User: The target is phosphoribosylglycinamide formyltransferase from Tenacibaculum.

Target sequence: MKKFAVFYSGYGRGVKEIIKDYLNGYLEPELALVFTTNPDTDAFELAKKSGIKTFFLDKRSFQSHKEFEKRILTVLKKEKIDYIFLAGYGFLIRETLLNEYKEKIVNIHPSLLPVFKGLNALQQALEYGVKIVGITTHVVDEGLDTGRILYQEAISVEADDFKQLEYRVFKIGTTLQVKTINRYFI

Starting minibinder: SMTPKEVLEEYLARFLPVMLKQGIPLDLIKDDAKDYVREKFGDDLDFSEDEDNELQDVLAEARREYEAAQ

Computed backbone of the complex, before any changes:
Amino acid sequence: MKKFAVFYSGYGRGVKEIIKDYLNGYLEPELALVFTTNPDTDAFELAKKSGIKTFFLDKRSFQSHKEFEKRILTVLKKEKIDYIFLAGYGFLIRETLLNEYKEKIVNIHPSLLPVFKGLNALQQALEYGVKIVGITTHVVDEGLDTGRILYQEAISVEADDFKQLEYRVFKIGTTLQVKTINRYFI
Amino acid sequence: SMTPKEVLEEYLARFLPVMLKQGIPLDLIKDDAKDYVREKFGDDLDFSEDEDNELQDVLAEARREYEAAQ
């Protein structure tokens, strides 16, 4: 049975859904660790209450991102983590983690990559006037949103305002997370 | 081949908006971006006091723009 960790630095909206899907038996691999830089979130509390191992770091207490990643790596190895899923993680994965988890780190991004890389992808898409948006899971490599695409899902832009569309993309994303975890973390 | 300034700008174009949305403090954003540039060009790359202040000003303006758009 493979073990995976989930990383986030935001509010943990997607992570909360991963934890729920795990607890309901929808995930094949073991969710063995939840890591964040923002522990004051519902997702972190849910993981703790559910008996899933949690780990947080204050990035400010480290001299460099390299030292920050070395500390993470120590915990990942101790917990025998095979794969990493990034769900709202705002820091670029650097050499320390990338070298140790080559092909083992997956990110979820709210666009049909390679179109609309980076943050605000959905807003960029709406401003451009596209009629189809989507969400992508991809392997993390040295570049910024350039890694090998694993899965994509598309939805049509309807008469949505931004909040409505963002929510629909989020909901499709929760499905794509499950598909990706179950098919790639093997 | 990109200069250190160009690498910094590319990095911030990608990550600054997500970091602002997540409420990451500006001093941490600055240190993280400088660390990224050092990883590309060498750990002994120095940012002058002027370069550091310019980066701080850019980040502070981006924060104000983000907050105004909320």

Expert: All structures and binding outcomes here are computed predictions, with nothing measured in an assay.

User: Binder Arg14, in helix 1, lies against target Leu144 and forms a salt bridge with Asp145. Does p.Arg14Gln tighten or loosen the modelled complex?

Expert: It loosens the modelled complex, so the parent sequence stays. The mutant cannot be placed reliably. Losing the charge pair may contribute, though that need not make it indispensable.

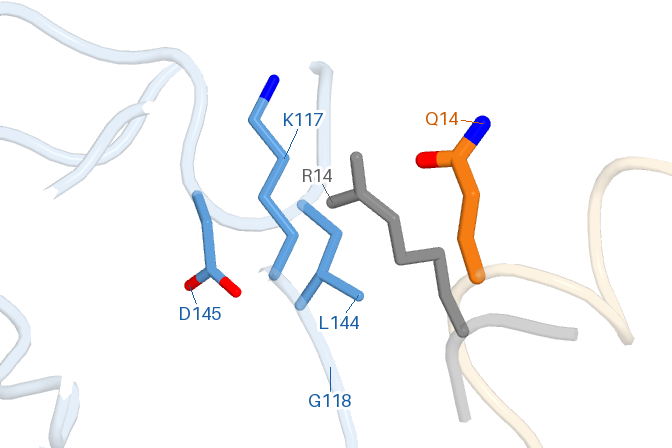
Substitution p.Arg14Gln, old side chain gray and new orange, with target Leu144 and Asp145 in blue. The close-ups each come from a single predicted structure, whose polar contacts are dashed; the text follows the consensus of the predictions, so the two can differ.

User: Binder Val18, in helix 1, only grazes target Gly90. Predict the consequence of p.Val18Phe for engagement.

Expert: Probably much weaker engagement, with no dependable binding arrangement. A rigid aromatic ring may fit poorly beside this target loop.

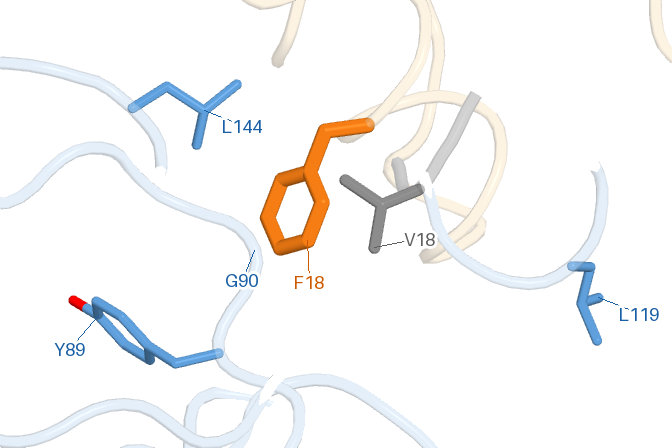
Substitution p.Val18Phe near target Tyr89, Gly90 and Leu144.

User: Binder Pro25, in a loop, rests on target Arg60. Is it true that p.Pro25Met would impair recognition?

Expert: True, predicted recognition is severely impaired, and the new contacts are uncertain. Proline restricts the backbone and may hold the turn between the helices in shape.

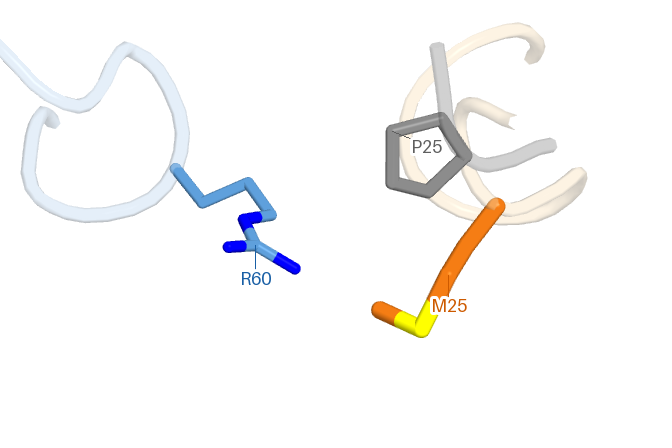
Substitution p.Pro25Met beside target Arg60.

User: In helix 1, binder Arg14 pairs with target Asp145, while binder Met19 touches target Gly90 and Phe91. Would p.Arg14Val with p.Met19Glu bind less well than the parent sequence?

Expert: No, about as well in the prediction, and neither is kept. The binder shifts: its Val14 meets target Gly118, and its Glu19 touches target Phe91 and pairs with Lys59. New contacts may offset lost ones, so the Asp145 bridge appears replaceable.

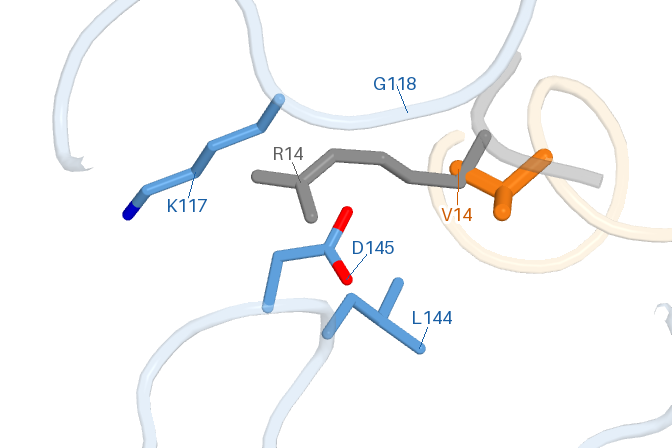
Substitution p.Arg14Val near target Gly118, Leu144 and Asp145.

User: Returning to binder Val18 and its faint contact with target Gly90, what is the expected effect of p.Val18Ala?

Expert: It is expected to diminish binding greatly, leaving no reliable placement. So faint a contact hardly explains this; alanine may be too small to support local packing.

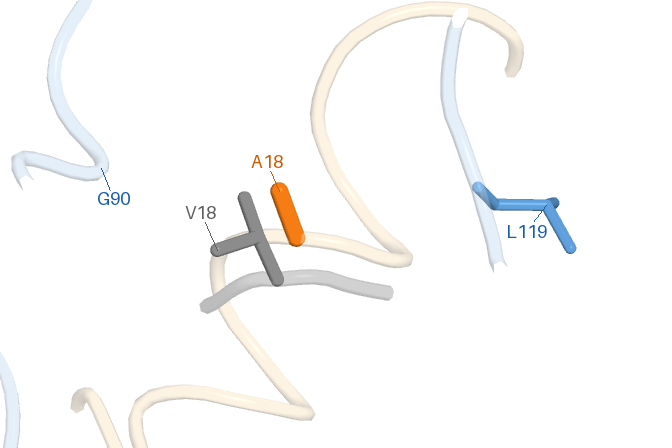
Substitution p.Val18Ala near target Gly90 and Leu119.

User: Does p.Pro25Phe, replacing the binder proline against target Arg60, tighten or loosen the complex?

Expert: It loosens the modelled complex sharply, and the binder's position is uncertain. Two different hydrophobic replacements fare badly, suggesting that proline's backbone shape is what matters.

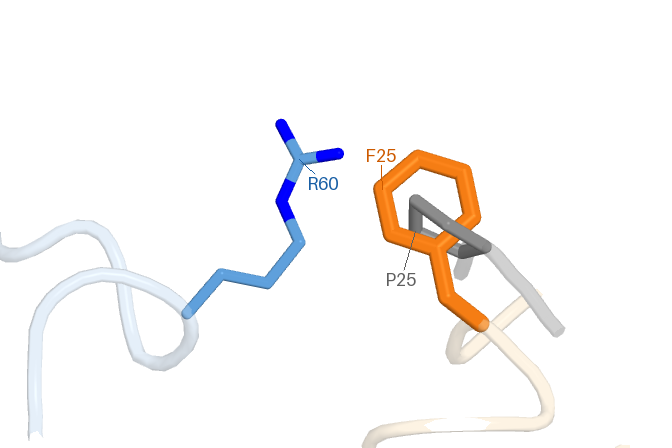
Substitution p.Pro25Phe beside target Arg60.

User: Binder Gln22, in helix 1, touches target Gly10 and hydrogen-bonds to Ser9 and the Gly88 backbone. Binder Leu28, in helix 2, leans on target Lys59 and Arg60. Predict the consequence of p.Gln22Thr with p.Leu28Val.

Expert: Probably stronger engagement, and this predicted gain carries both into the parent sequence. Binder Thr22 keeps the bond to target Ser9 and nestles against Gly88 and Gly90. Binder Val28 retains its neighbours and adds target Phe91. Shorter, branched side chains may fit more snugly, though neither substitution can be credited alone.

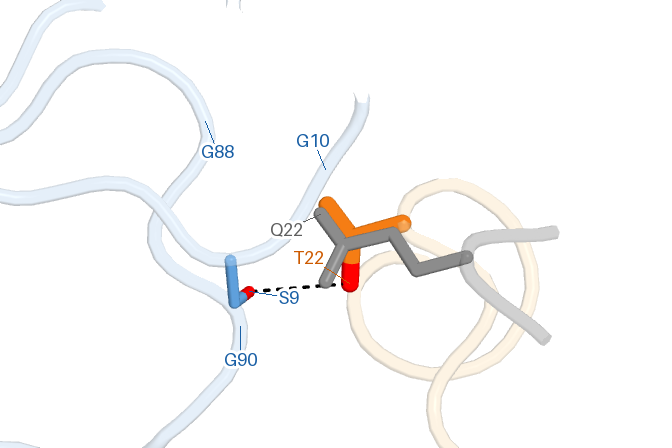
Substitution p.Gln22Thr among target Ser9, Gly10, Gly88 and Gly90.

User: Binder Phe15, in helix 1, contacts target Leu92 and Leu144. The substitution p.Phe15Met would impair recognition: true?

Expert: Not true; predicted recognition improves, and the parent sequence takes it. Binder Met15 lies against target Phe91 and Leu92, and binder Asp32 gains a backbone hydrogen bond with target Arg94. A flexible hydrophobic chain may follow this surface better than a ring.

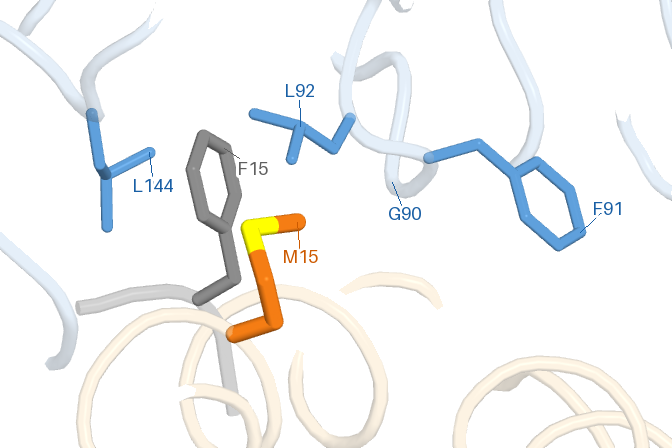
Substitution p.Phe15Met near target Phe91, Leu92 and Leu144.

User: In helix 1, binder Val18 now touches target Gly90 and Leu144, and binder Lys21 touches target Leu119. Would p.Val18Lys with p.Lys21Glu bind less well?

Expert: No, the mutant is predicted to bind better and becomes the parent sequence. Binder Lys18 meets target Gly90, and binder Glu21 meets target Leu119. These contacts do not explain the gain. Opposite charges about one turn apart might steady the helix.

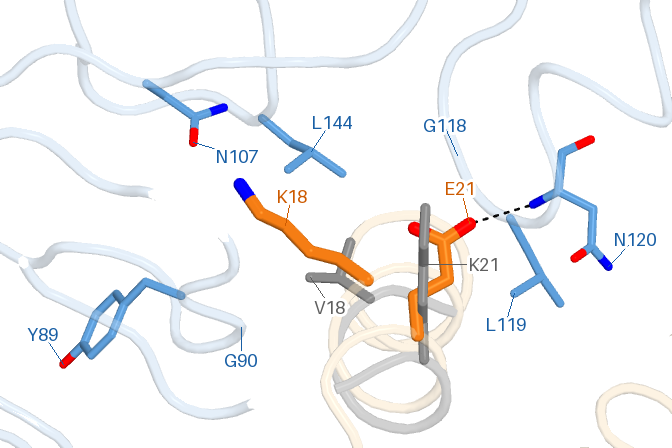
Substitutions p.Val18Lys and p.Lys21Glu near target Gly90, Leu119 and Leu144.

User: Binder Asp35, in helix 2, touches target Ser64, hydrogen-bonds to the His65 backbone and pairs with Arg94. Binder Tyr66, in helix 3, covers target Leu119 and Asn120. Briefly, what is expected of p.Asp35Glu with p.Tyr66Ser?

Expert: They are expected to diminish binding and are dropped. Binder Glu35 keeps the backbone bond but not the salt bridge, binder Ser66 scarcely reaches target Leu119, and binder Asp32 loses its pairing with target Lys59. These losses may outweigh a new bond from binder Lys18 to the target Tyr89 backbone.

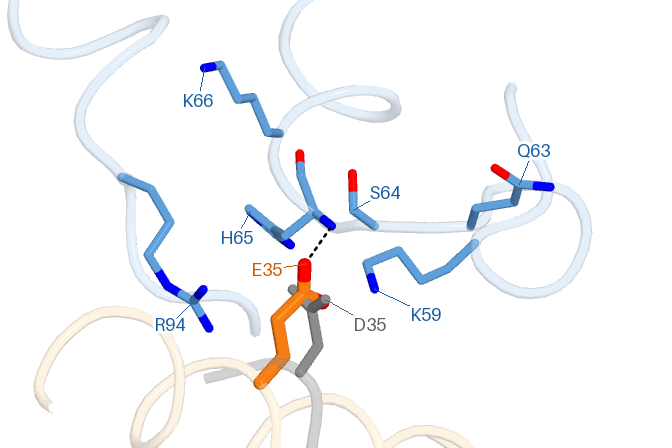
Substitution p.Asp35Glu near target Ser64, His65 and Arg94.

User: Binder Tyr11, in helix 1, rests on target Leu92 and hydrogen-bonds to Arg94. Does p.Tyr11His tighten or loosen the complex?

Expert: It loosens the modelled complex. Binder His11 only brushes both residues, and binder Tyr36 loses contact with target Leu92. The smaller ring probably lacks the necessary reach.

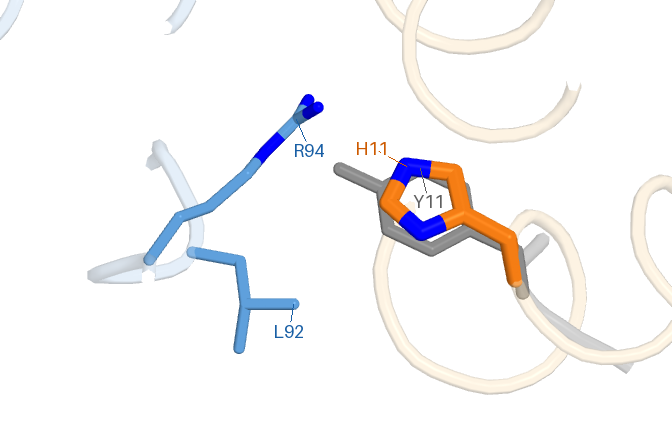
Substitution p.Tyr11His beside target Leu92 and Arg94.

User: Binder Asp32, in helix 2, forms salt bridges with target Lys59 and Arg94. Predict the consequence of p.Asp32Val.

Expert: Probably far weaker engagement, with no trustworthy arrangement predicted. Valine cannot pair with either positive charge, which likely removes an anchor.

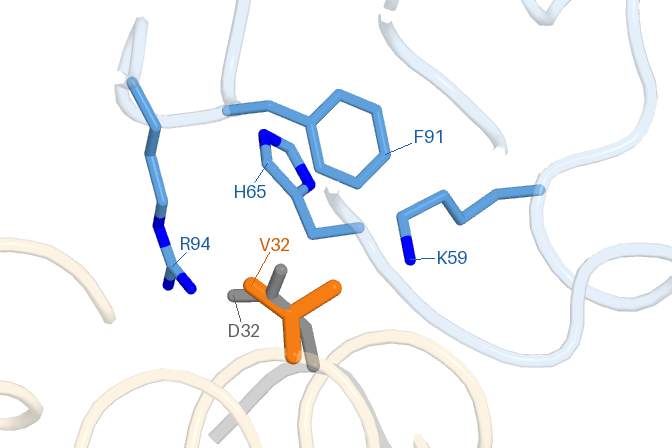
Substitution p.Asp32Val near target Lys59, Phe91 and Arg94.

User: Binder Met15 now touches target Phe91, Leu92 and Leu144. Binder Thr22 bonds to target Ser9 and touches Gly88 and Gly90. Is it true that p.Met15Arg with p.Thr22Asn would impair recognition?

Expert: Not true; predicted recognition stays roughly steady, and the parent sequence is unchanged. Binder Arg15 contacts both target leucines and hydrogen-bonds to the Gly90 backbone. Binder Asn22 touches target Ser9 and bonds to the Gly10 backbone. Arginine's long hydrocarbon stem may stand in for methionine.

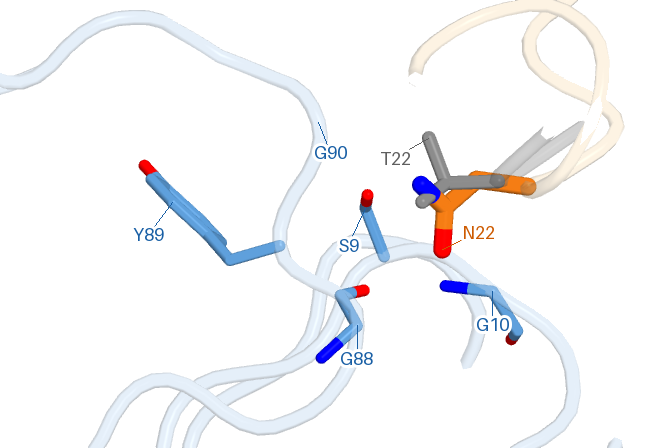
Substitution p.Thr22Asn among target Ser9, Gly10, Gly88 and Gly90.

User: In helix 2, binder Tyr36 lies on target Leu92 and Arg94, and binder Glu39 pairs with that arginine. Would p.Tyr36Gln with p.Glu39Arg bind less well?

Expert: Yes, far less well in the prediction, which cannot settle the binder's position. Lost aromatic packing, repulsion from target Arg94, or both could be responsible.

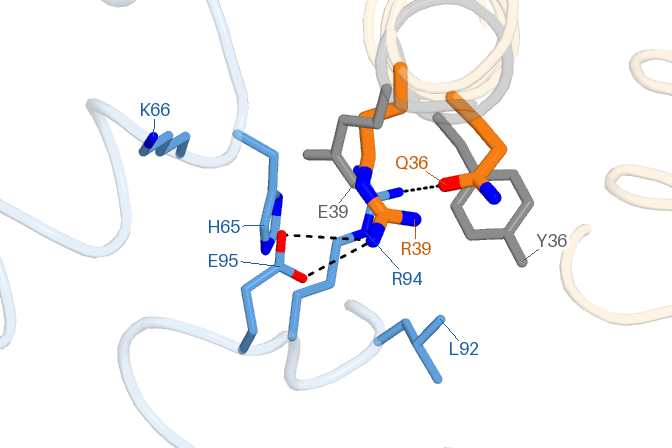
Substitutions p.Tyr36Gln and p.Glu39Arg near target Leu92 and Arg94.

User: Binder Met19 contacts target Phe91, and binder Asp27, in helix 2, pairs with target Arg60. What is the expected effect of p.Met19Gln with p.Asp27Phe?

Expert: They are expected to diminish binding greatly. Binder Gln19 bonds to the target Gly90 backbone, and binder Phe27 rests on target Arg60 without a charge pair. Binder Tyr11 and Thr22 also lose their hydrogen bonds to the target. Either substitution may unsettle the wider interface.

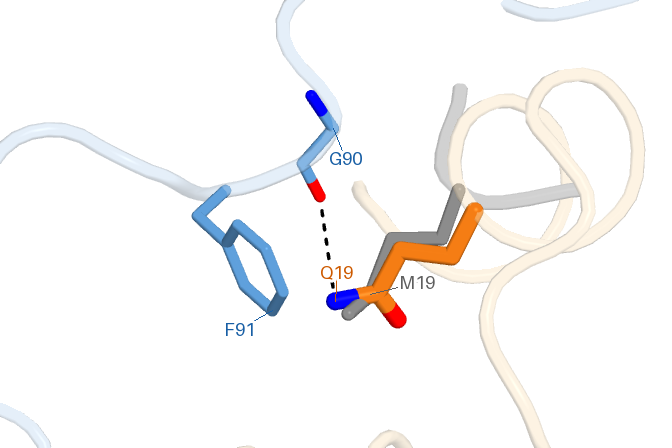
Substitution p.Met19Gln beside target Gly90 and Phe91.

User: Binder Ile24, in the loop, sits against target Gly90 and Phe91, and binder Tyr36 against target Leu92 and Arg94. Does p.Ile24Ser with p.Tyr36Glu tighten or loosen the complex?

Expert: It loosens the modelled complex severely, leaving no reliable contacts to inspect. Both substitutions remove hydrophobic surface, a plausible cause, but their effects cannot be separated.

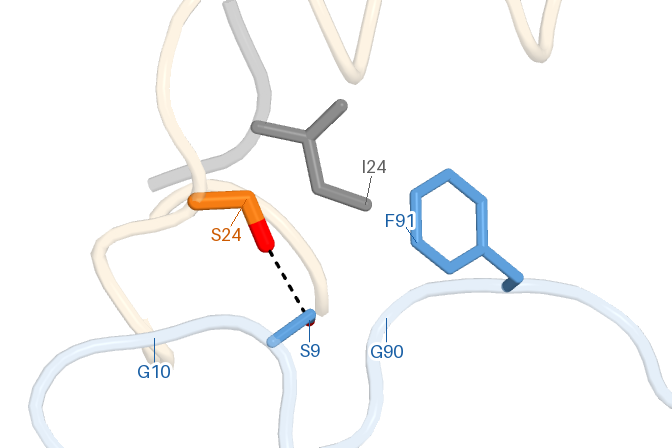
Substitution p.Ile24Ser near target Gly90 and Phe91.

User: Which design is best overall?

Expert: The last parent sequence, carrying p.Phe15Met, p.Val18Lys, p.Lys21Glu, p.Gln22Thr and p.Leu28Val. It is predicted to bind far better than the start, with a confidently modelled interface.

Final sequence: SMTPKEVLEEYLARMLPKMLETGIPLDVIKDDAKDYVREKFGDDLDFSEDEDNELQDVLAEARREYEAAQ

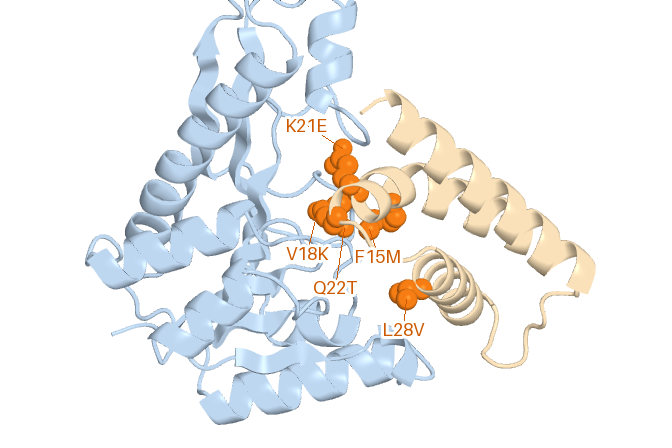
The final complex, target pale blue and binder pale orange, with substituted side chains as orange spheres.

User: What does this target want from a binder?

Expert: The predictions favor hydrophobic cover over target Phe91 and Leu92, supplied by binder Met15, Met19, Ile24 and Val28, with tyrosines at 11 and 36. Around this patch they favor acidic binder residues: Asp27 facing target Arg60, Asp32 between target Lys59 and Arg94, and Asp35 and Glu39 also facing Arg94. Several of these roles rest only on contacts and paired substitutions.

They also favor binder Pro25 in the turn, Thr22 together with Val28, and Lys18 together with Glu21. They disfavor phenylalanine or alanine at binder position 18, histidine at 11, bulky hydrophobics at 25, and valine in place of the charge at 32.